The target was a cobalamin-binding protein from Alteromonadales.

Target sequence: MIKTTLALLAISTFSLTAYAATPQRIIALSPHAVEMLYAIGAGDKIIATTEYADYPEDALSIPRIGGYHGIQLDRVIELKPDLIVVWQGGNQPGDIEQLKRMGYPIYHSEPSKLEEVANEMEQLGEMLGYQEQAHAAATAYRQRMLGLRRAYKNQPPIKVFYQLWGTPLMSVSKQSWIHQMIDHCGGVNVMAEAKTAYPQVSLEQVLLSEAQVIVHPDDHGSNSATDFDWQAWQELPAVKHQQIYGIDADLLHRFSPRALDGMHKLCESLMTARSRYTVKGDE

Starting binder sequence: MRSKRRSRRRRELLEELKKLFKEFKQRLEEVKDGNGDDGEDLEDYEEELDELLEKLIILLLMYLGAV

Predicted complex (target, then binder):
């Protein structure tokens, strides 16, 4: 009789601990957080998100409760989440602070380096009970990232201007993760030493850099303000040799596993550009 | 339909982004033309320009899909 009572108490204790550790109702407050949660197999746990969370396609059916202007906090209360994933750099600080004061569990997603995407997937997997799937996704991501770096990092250096915006001209410094993509592809970011992450730059600065490649995000909207008339500036090697490349903005500017697709396209663009310069130099 | 919704939302952001860049350019020209008779207000104008630029960068990153 006494031995049976002790066994029942042990089973009850174990079950209670396991239940408390597994969130089931996730609000994901950025597109990249949605993509990471789907990548670890937790996409069906997302009950609300923000505008522009459009990948994978199933994410289009998730209710939207805000965007960069702010989060509908009354909707959060109504939805009763047990985890909220925020992006510190993109969500309004006042909204994050209010969510904390309401007592919601918060995961802060803020990858600043490519490898941190894998780290965050493992952290989310452990929190959500998707450890095996998250470990597999993170391992595949790391193996692919290292494979790309191995293939391209030691290729001949080539000077790259990343055109973030056209009017005014804006770029990225080494504080931006786009710089890390350029570096892994064996490129030299001509604006790496700028004092801010997203500097406004003068045309003169770009011309003086002698950039051999211009890379810009492709926003699918051909008449956007990202266009710049480079053809007037044939003295720049990138213009003279027609080394201007567009890459899907979603692949470059989301801190998600798809960033490696963006980096791969960047590396391939630099290889094409290198072949243009190598052929001329070998004549 | 889903393609049209995505395109509409990006165009709305683009229109707001163009509006903010226009406002930034106008405020910058006002600083270059001087503060009129209020020399003490240069520090206030610089703070206003910095706030507008931060807003511009956030919106630009959202337009590009980062948020």
């Amino acid at each position: 009789m006494i031995k049976t009572t002790l066994a029942l108490l042990a089973i009850s204790t174990f079950s209670l601990t396991a239940y408390a550790a597994t969130p089931q109702r996730i609000i994901a407050l950025s597109p990249h957080a949605v993509e990471m949660l789907y990548a670890i197999g937790a996409g069906d746990k997302i009950i609300a998100t923000t505008e522009y969370a459009d990948y994978p396609e199933d994410a289009l059916s998730i209710p939207r409760i805000g965007g960069y202007h702010g989060i509908q906090l009354d909707r959060v209360i109504e939805l009763k989440p047990d985890l909220i994933v925020v992006w510190q750099g993109g969500n309004q600080p006042g909204d994050i602070e209010q969510l904390k004061r309401m007592g919601y569990p918060i995961y802060h997603s803020e990858p600043s380096k490519l490898e941190e995407v894998a780290n965050e997937m493992e952290q989310l997997g452990e929190m959500l009970g998707y450890q095996e799937q998250a470990h597999a996704a993170a391992t595949a991501y790391r193996q692919r990232m290292l494979g790309l770096r191995r293939a391209y990092k030691n290729q001949p250096p080539i000077k790259v201007f990343y055109q973030l915006w056209g009017t005014p001209l804006m770029s990225v410094s080494k504080q931006s993760w786009i710089h890390q993509m350029i570096d892994h592809c064996g490129g030299v970011n001509v604006m790496a030493e700028a004092k801010t992450a997203y500097p406004q730059v003068s045309l003169e600065q770009v011309l003086l850099s002698e950039a051999q490649v211009i890379v810009h995000p492709d926003d699918h909207g051909s008449n956007s303000a990202t266009d710049f008339d480079w053809q007037a500036w044939q003295e720049l090697p990138a213009v003279k040799h027609q080394q201007i490349y567009g890459i899907d903005a979603d692949l470059l500017h989301r801190f998600s596993p798809r960033a490696l697709d963006g980096m791969h396209k960047l590396c391939e663009s630099l290889m094409t550009a290198r072949s243009r310069y190598t052929v001329k130099g070998d004549e | 339909m889903r393609s049209k919704r995505r395109s509409r939302r990006r165009r709305e952001l683009l229109e707001e982004l163009k509006k903010l860049f226009k406002e930034f350019k106008q405020r910058l020209e006002e600083v270059k033309d001087g503060n009129g008779d209020d020399g003490e207000d240069l520090e206030d104008y610089e703070e206003e320009l910095d706030e507008l630029l931060e807003k511009l960068i956030i919106l630009l990153l959202m337009y590009l899909g980062a948020v």

All structures and binding effects described here were computed and would need confirmation by experiment.

## Variant 1: V67M

Once V67M was introduced, predicted binding remained essentially unaltered. The binder's terminal valine had packed against target W87 and G90. Methionine kept both and also reached N91, without evident benefit. The starting design remained the baseline.

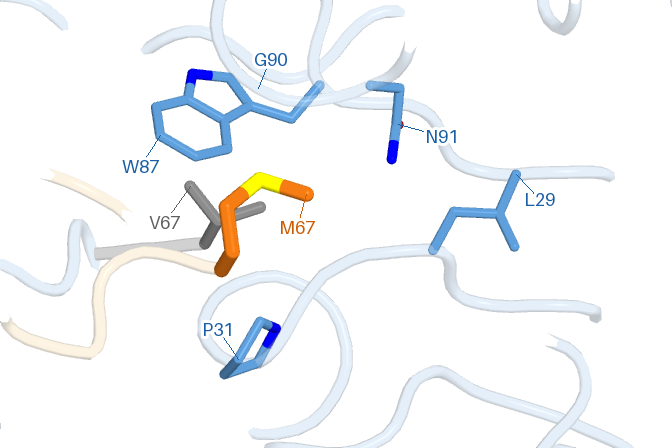
V67M (old side chain gray, new orange) is shown with target W87, G90 and N91 (blue). Throughout, dashed lines are the polar contacts of just the one model drawn; the discussion ignores those that don't recur across predictions.

## Variant 2: L60I

For L60I, predicted binding improved greatly. In the binder's second helix, isoleucine retained leucine's contacts with target L164 and W165 and added M170. Its branching may have suited this hydrophobic patch better, outweighing a salt bridge lost between binder R10 and target D250. This became the baseline.

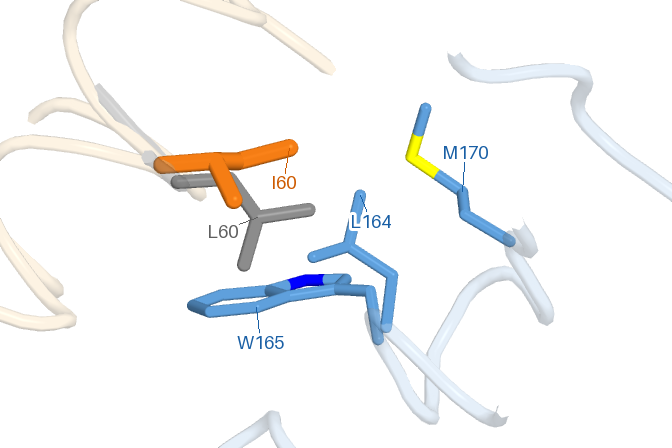
L60I is shown with target L164, W165 and M170.

## Variant 3: R9L, L61F, L64Y

Modelling of R9L, L61F and L64Y indicated improved binding. In the first helix, L9 traded a salt bridge with target E51 for packing against E51 and Y52. F61 exchanged target W87 for L164, Y198 and H253. Y64 kept leucine's contacts with target P217, A249 and H253, added L164, W165 and D219, and hydrogen-bonded to the L164 backbone. The rings plausibly filled the site better, although no substitution was isolated. All three were retained.

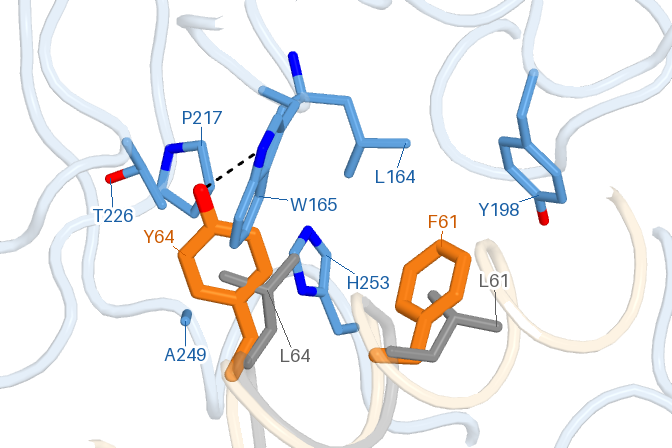
L64Y and L61F are shown with target L164, W165, Y198, P217 and H253.

## Variant 4: M62T, Y64F, G65M

Swapping in M62T, Y64F and G65M gave a weaker predicted binder. T62 no longer reached target G67, and F64, lacking the hydroxyl, lost the hydrogen bond to target L164. In the binder's tail, M65 packed against target P31, Y52 and W87 but forfeited glycine's backbone hydrogen bond to R254. These polar losses may have outweighed the added packing. The baseline was kept.

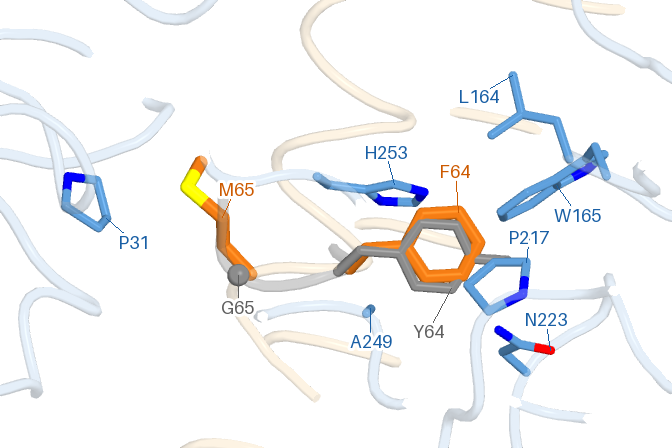
Y64F and G65M are shown with target P31, L164, W165 and H253.

## Variant 5: L59T

Once L59T was introduced, the computed interaction was about as strong as before. Leucine had only grazed target Y68, and threonine made no lasting contact, suggesting a peripheral position. The substitution was not retained.

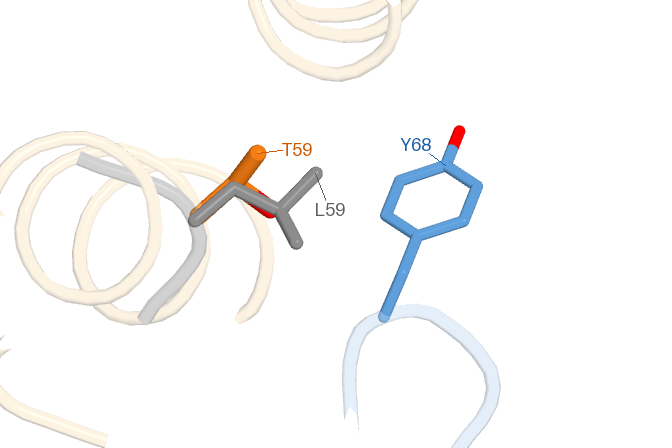
L59T is shown with target Y68.

## Variant 6: M62W

For M62W, predicted binding held level. Tryptophan preserved methionine's packing against target Y52, G67 and Y68, added T50, and hydrogen-bonded to Y52 and the G90 backbone. The contacts did not explain the absence of a gain. The baseline was unchanged.

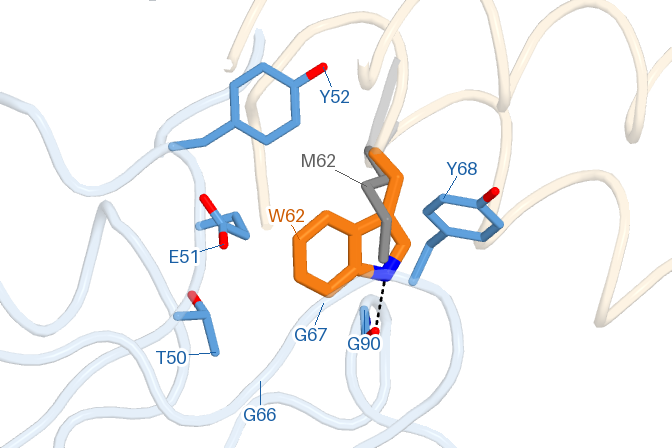
M62W is shown with target T50, Y52, G67, Y68 and G90.

## Variant 7: R6I, L13D, Y63V

Modelling of R6I, L13D and Y63V indicated severely impaired binding, with a shifted pose. I6 lost arginine's salt bridges to target D54 and D250. D13 hydrogen-bonded to target Y52 but left Y68, placing a charge where leucine had met two aromatic rings. V63 lost tyrosine's packing against target W165 and T226 and its hydrogen bond to D219. Any of these could have contributed, and none was retained.

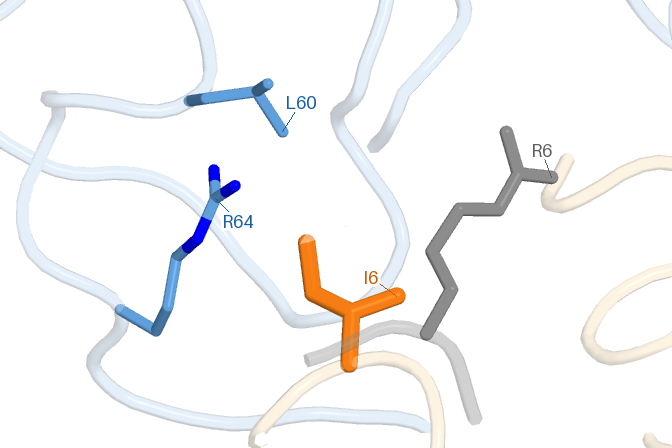
R6I is shown with target L60 and R64, the old binder superposed on the new pose.

## Variant 8: L9R, E12L, F61Y, Y63R

Swapping in L9R, E12L, F61Y and Y63R gave a far weaker predicted binder. No reliable pose emerged, so new contacts could not be assigned. Previously, binder L9 had met target E51 and Y52, and binder E12 had met target Y68. Making the packing positions 61 and 63 more polar may have disrupted their fit near target L164 and W165. The baseline stood.

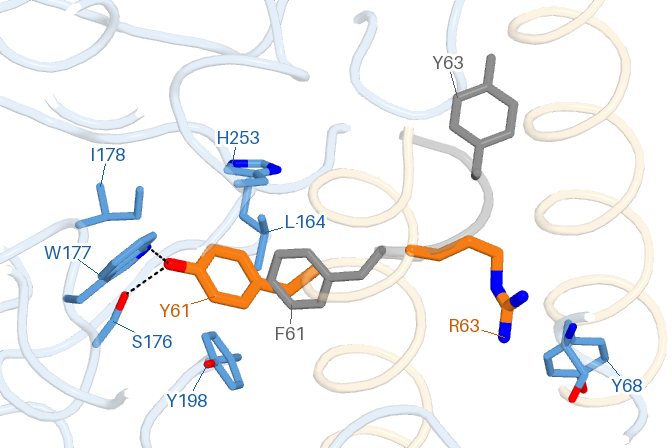
F61Y and Y63R are shown with target Y68, L164, W177, Y198 and H253.

## Variant 9: L13M, L56I, M62W, A66G

Once L13M, L56I, M62W and A66G were introduced, the predicted interaction strengthened. M13 stayed against target Y52 and Y68, and position 56 remained without steady contact. W62 left target Y52, gained T50 and W87, and hydrogen-bonded to the G90 backbone. G66 only brushed target W87 and H253, against which alanine had packed.

Binder V67 now lay against target H32, W87, P111 and W177, with backbone hydrogen bonds to S30 and H32. Glycine's flexibility may have permitted this, but its effect was not isolated, and M62W alone had been neutral. All four entered the baseline.

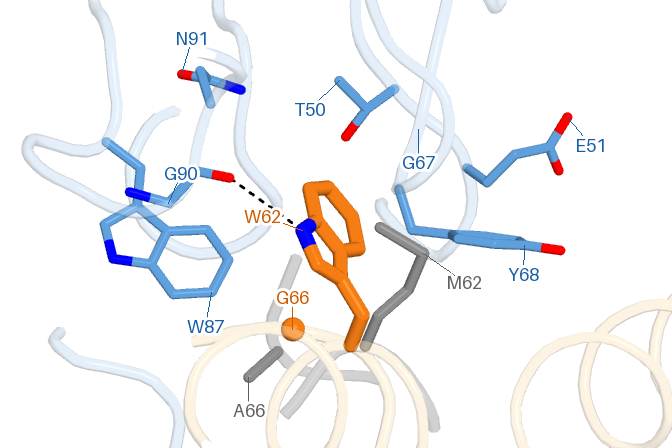
M62W and A66G are shown with target T50, G67, Y68, W87 and G90.

## Variant 10: K25E

For K25E, predicted binding was about the same. Neither side chain contacted the target consistently, which probably explained the tolerance of charge reversal. Lysine was kept.

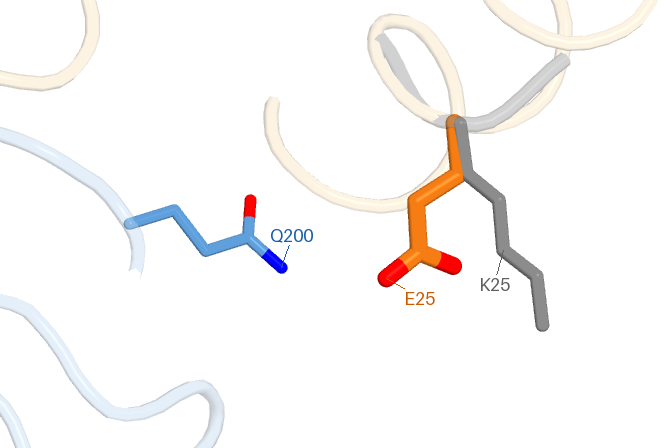
K25E is shown with target Q200.

## Variant 11: I56W, I57V, F61M, V67M

Modelling of I56W, I57V, F61M and V67M indicated impaired binding. W56 gained target P168, V57 stayed on Y198, and M61 exchanged W177 for L164. M67 packed against target W87 and F255 but lost the hydrogen bonds to S30 and H32. V67M had been neutral earlier, so any cost here may have reflected the tail's new position. The variant was discarded.

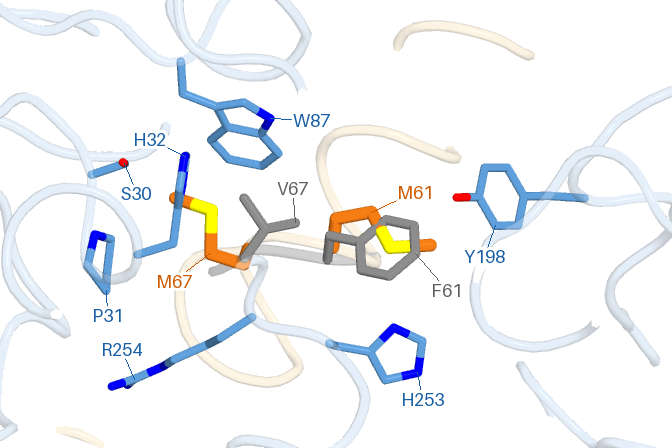
V67M and F61M are shown with target S30, H32, W87, Y198 and H253.

## Variant 12: I58F, F61E, G66E, V67L

Swapping in I58F, F61E, G66E and V67L left a much weaker predicted binder. F58 exchanged target W87 and G89 for Y68. E61 largely withdrew from the target's W87, W177, Y198 and H253, a ring-lined site probably ill-suited to a carboxylate. E66 hydrogen-bonded to target H32 and the F255 backbone, while L67 lost valine's contacts and met only H253. The baseline was kept.

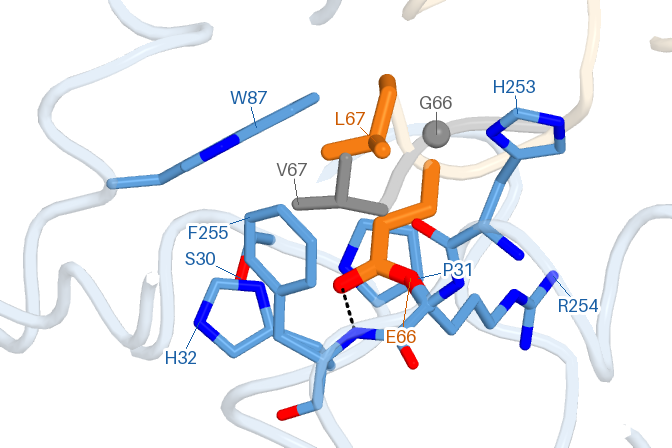
V67L and G66E are shown with target S30, H32, W87, H253 and F255.

## Variant 13: L9I, R10Y, W62F, G65W

Once L9I, R10Y, W62F and G65W were introduced, the predicted interaction weakened sharply. I9 left target E51, while Y10 and F62 lost hydrogen bonds to the target backbone at D219 and G90, respectively. W65 packed broadly around target P31, Y52 and W87 and switched its hydrogen bond from R254 to H253. Its bulk may have disturbed the tail, as binder V67 lost its backbone bond to target H32. None was retained.

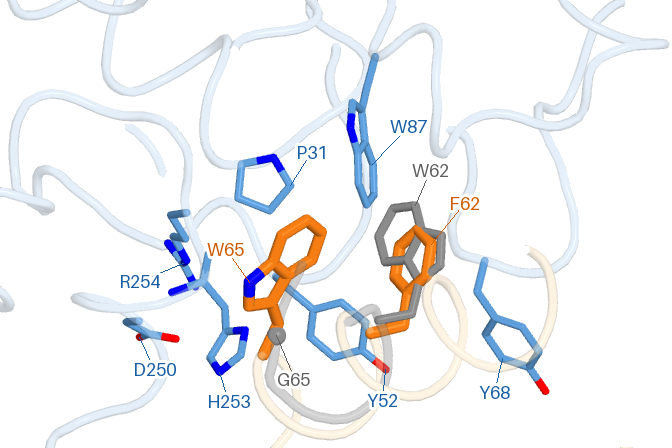
W62F and G65W are shown with target P31, Y52, Y68, W87 and H253.

## Variant 14: R5Y, Y64I, G65P, V67I

For R5Y, Y64I, G65P and V67I, predicted binding worsened greatly. Y5 replaced a salt bridge to target E51 with a hydrogen bond. I64 lost packing against target D219 and A249 and the hydrogen bond to L164. P65 still bonded to target R254, but I67 made no stable contact, perhaps because proline restricted the tail. The baseline was unchanged.

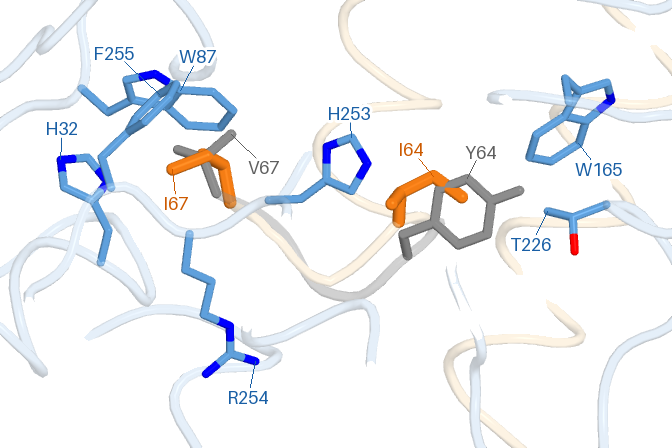
Y64I and V67I are shown with target H32, W87, W165 and H253.

## Final design and target preferences

Variant 9 was the best design, with far better predicted binding than the start and a confidently modelled interface. It carried R9L, L13M, L56I, L60I, L61F, M62W, L64Y and A66G.

Final binder sequence: MRSKRRSRLRREMLEELKKLFKEFKQRLEEVKDGNGDDGEDLEDYEEELDELLEKIIILIFWYYGGV

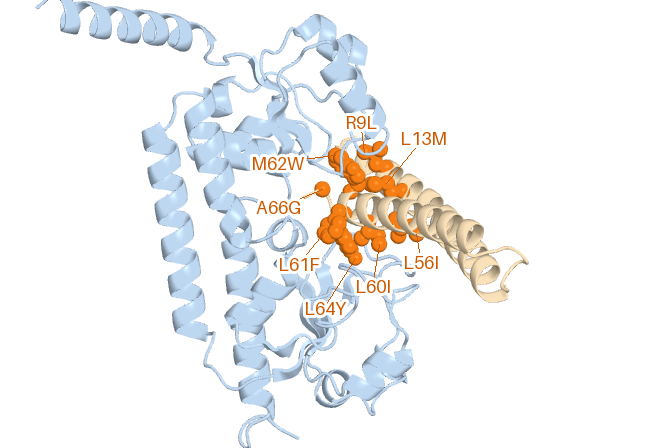
The final complex is shown with the target pale blue, the binder pale orange and substituted side chains as orange spheres.

The predictions favored hydrophobic packing around target L164 and W165, with isoleucine at binder position 60 the only isolated gain. Binder L14, L17 and F21 also covered target W165. Evidence from combined substitutions favored phenylalanine at 61 among the target's rings, tyrosines at 63 and 64 to bond with target D219 and L164, and a nonpolar residue at 13 against target Y52 and Y68. Position 62 accepted methionine or tryptophan, while 25 and 59 tolerated the changes tried.

The models also favored a small, flexible tail of G65, G66 and V67, with backbone hydrogen bonds to target R254, S30 and H32. They argued against enlarging or stiffening that tail, removing the tyrosines, or introducing charge at 13, 61 or 63, although each such change was examined only alongside others or, for V67M, was harmless in the starting design.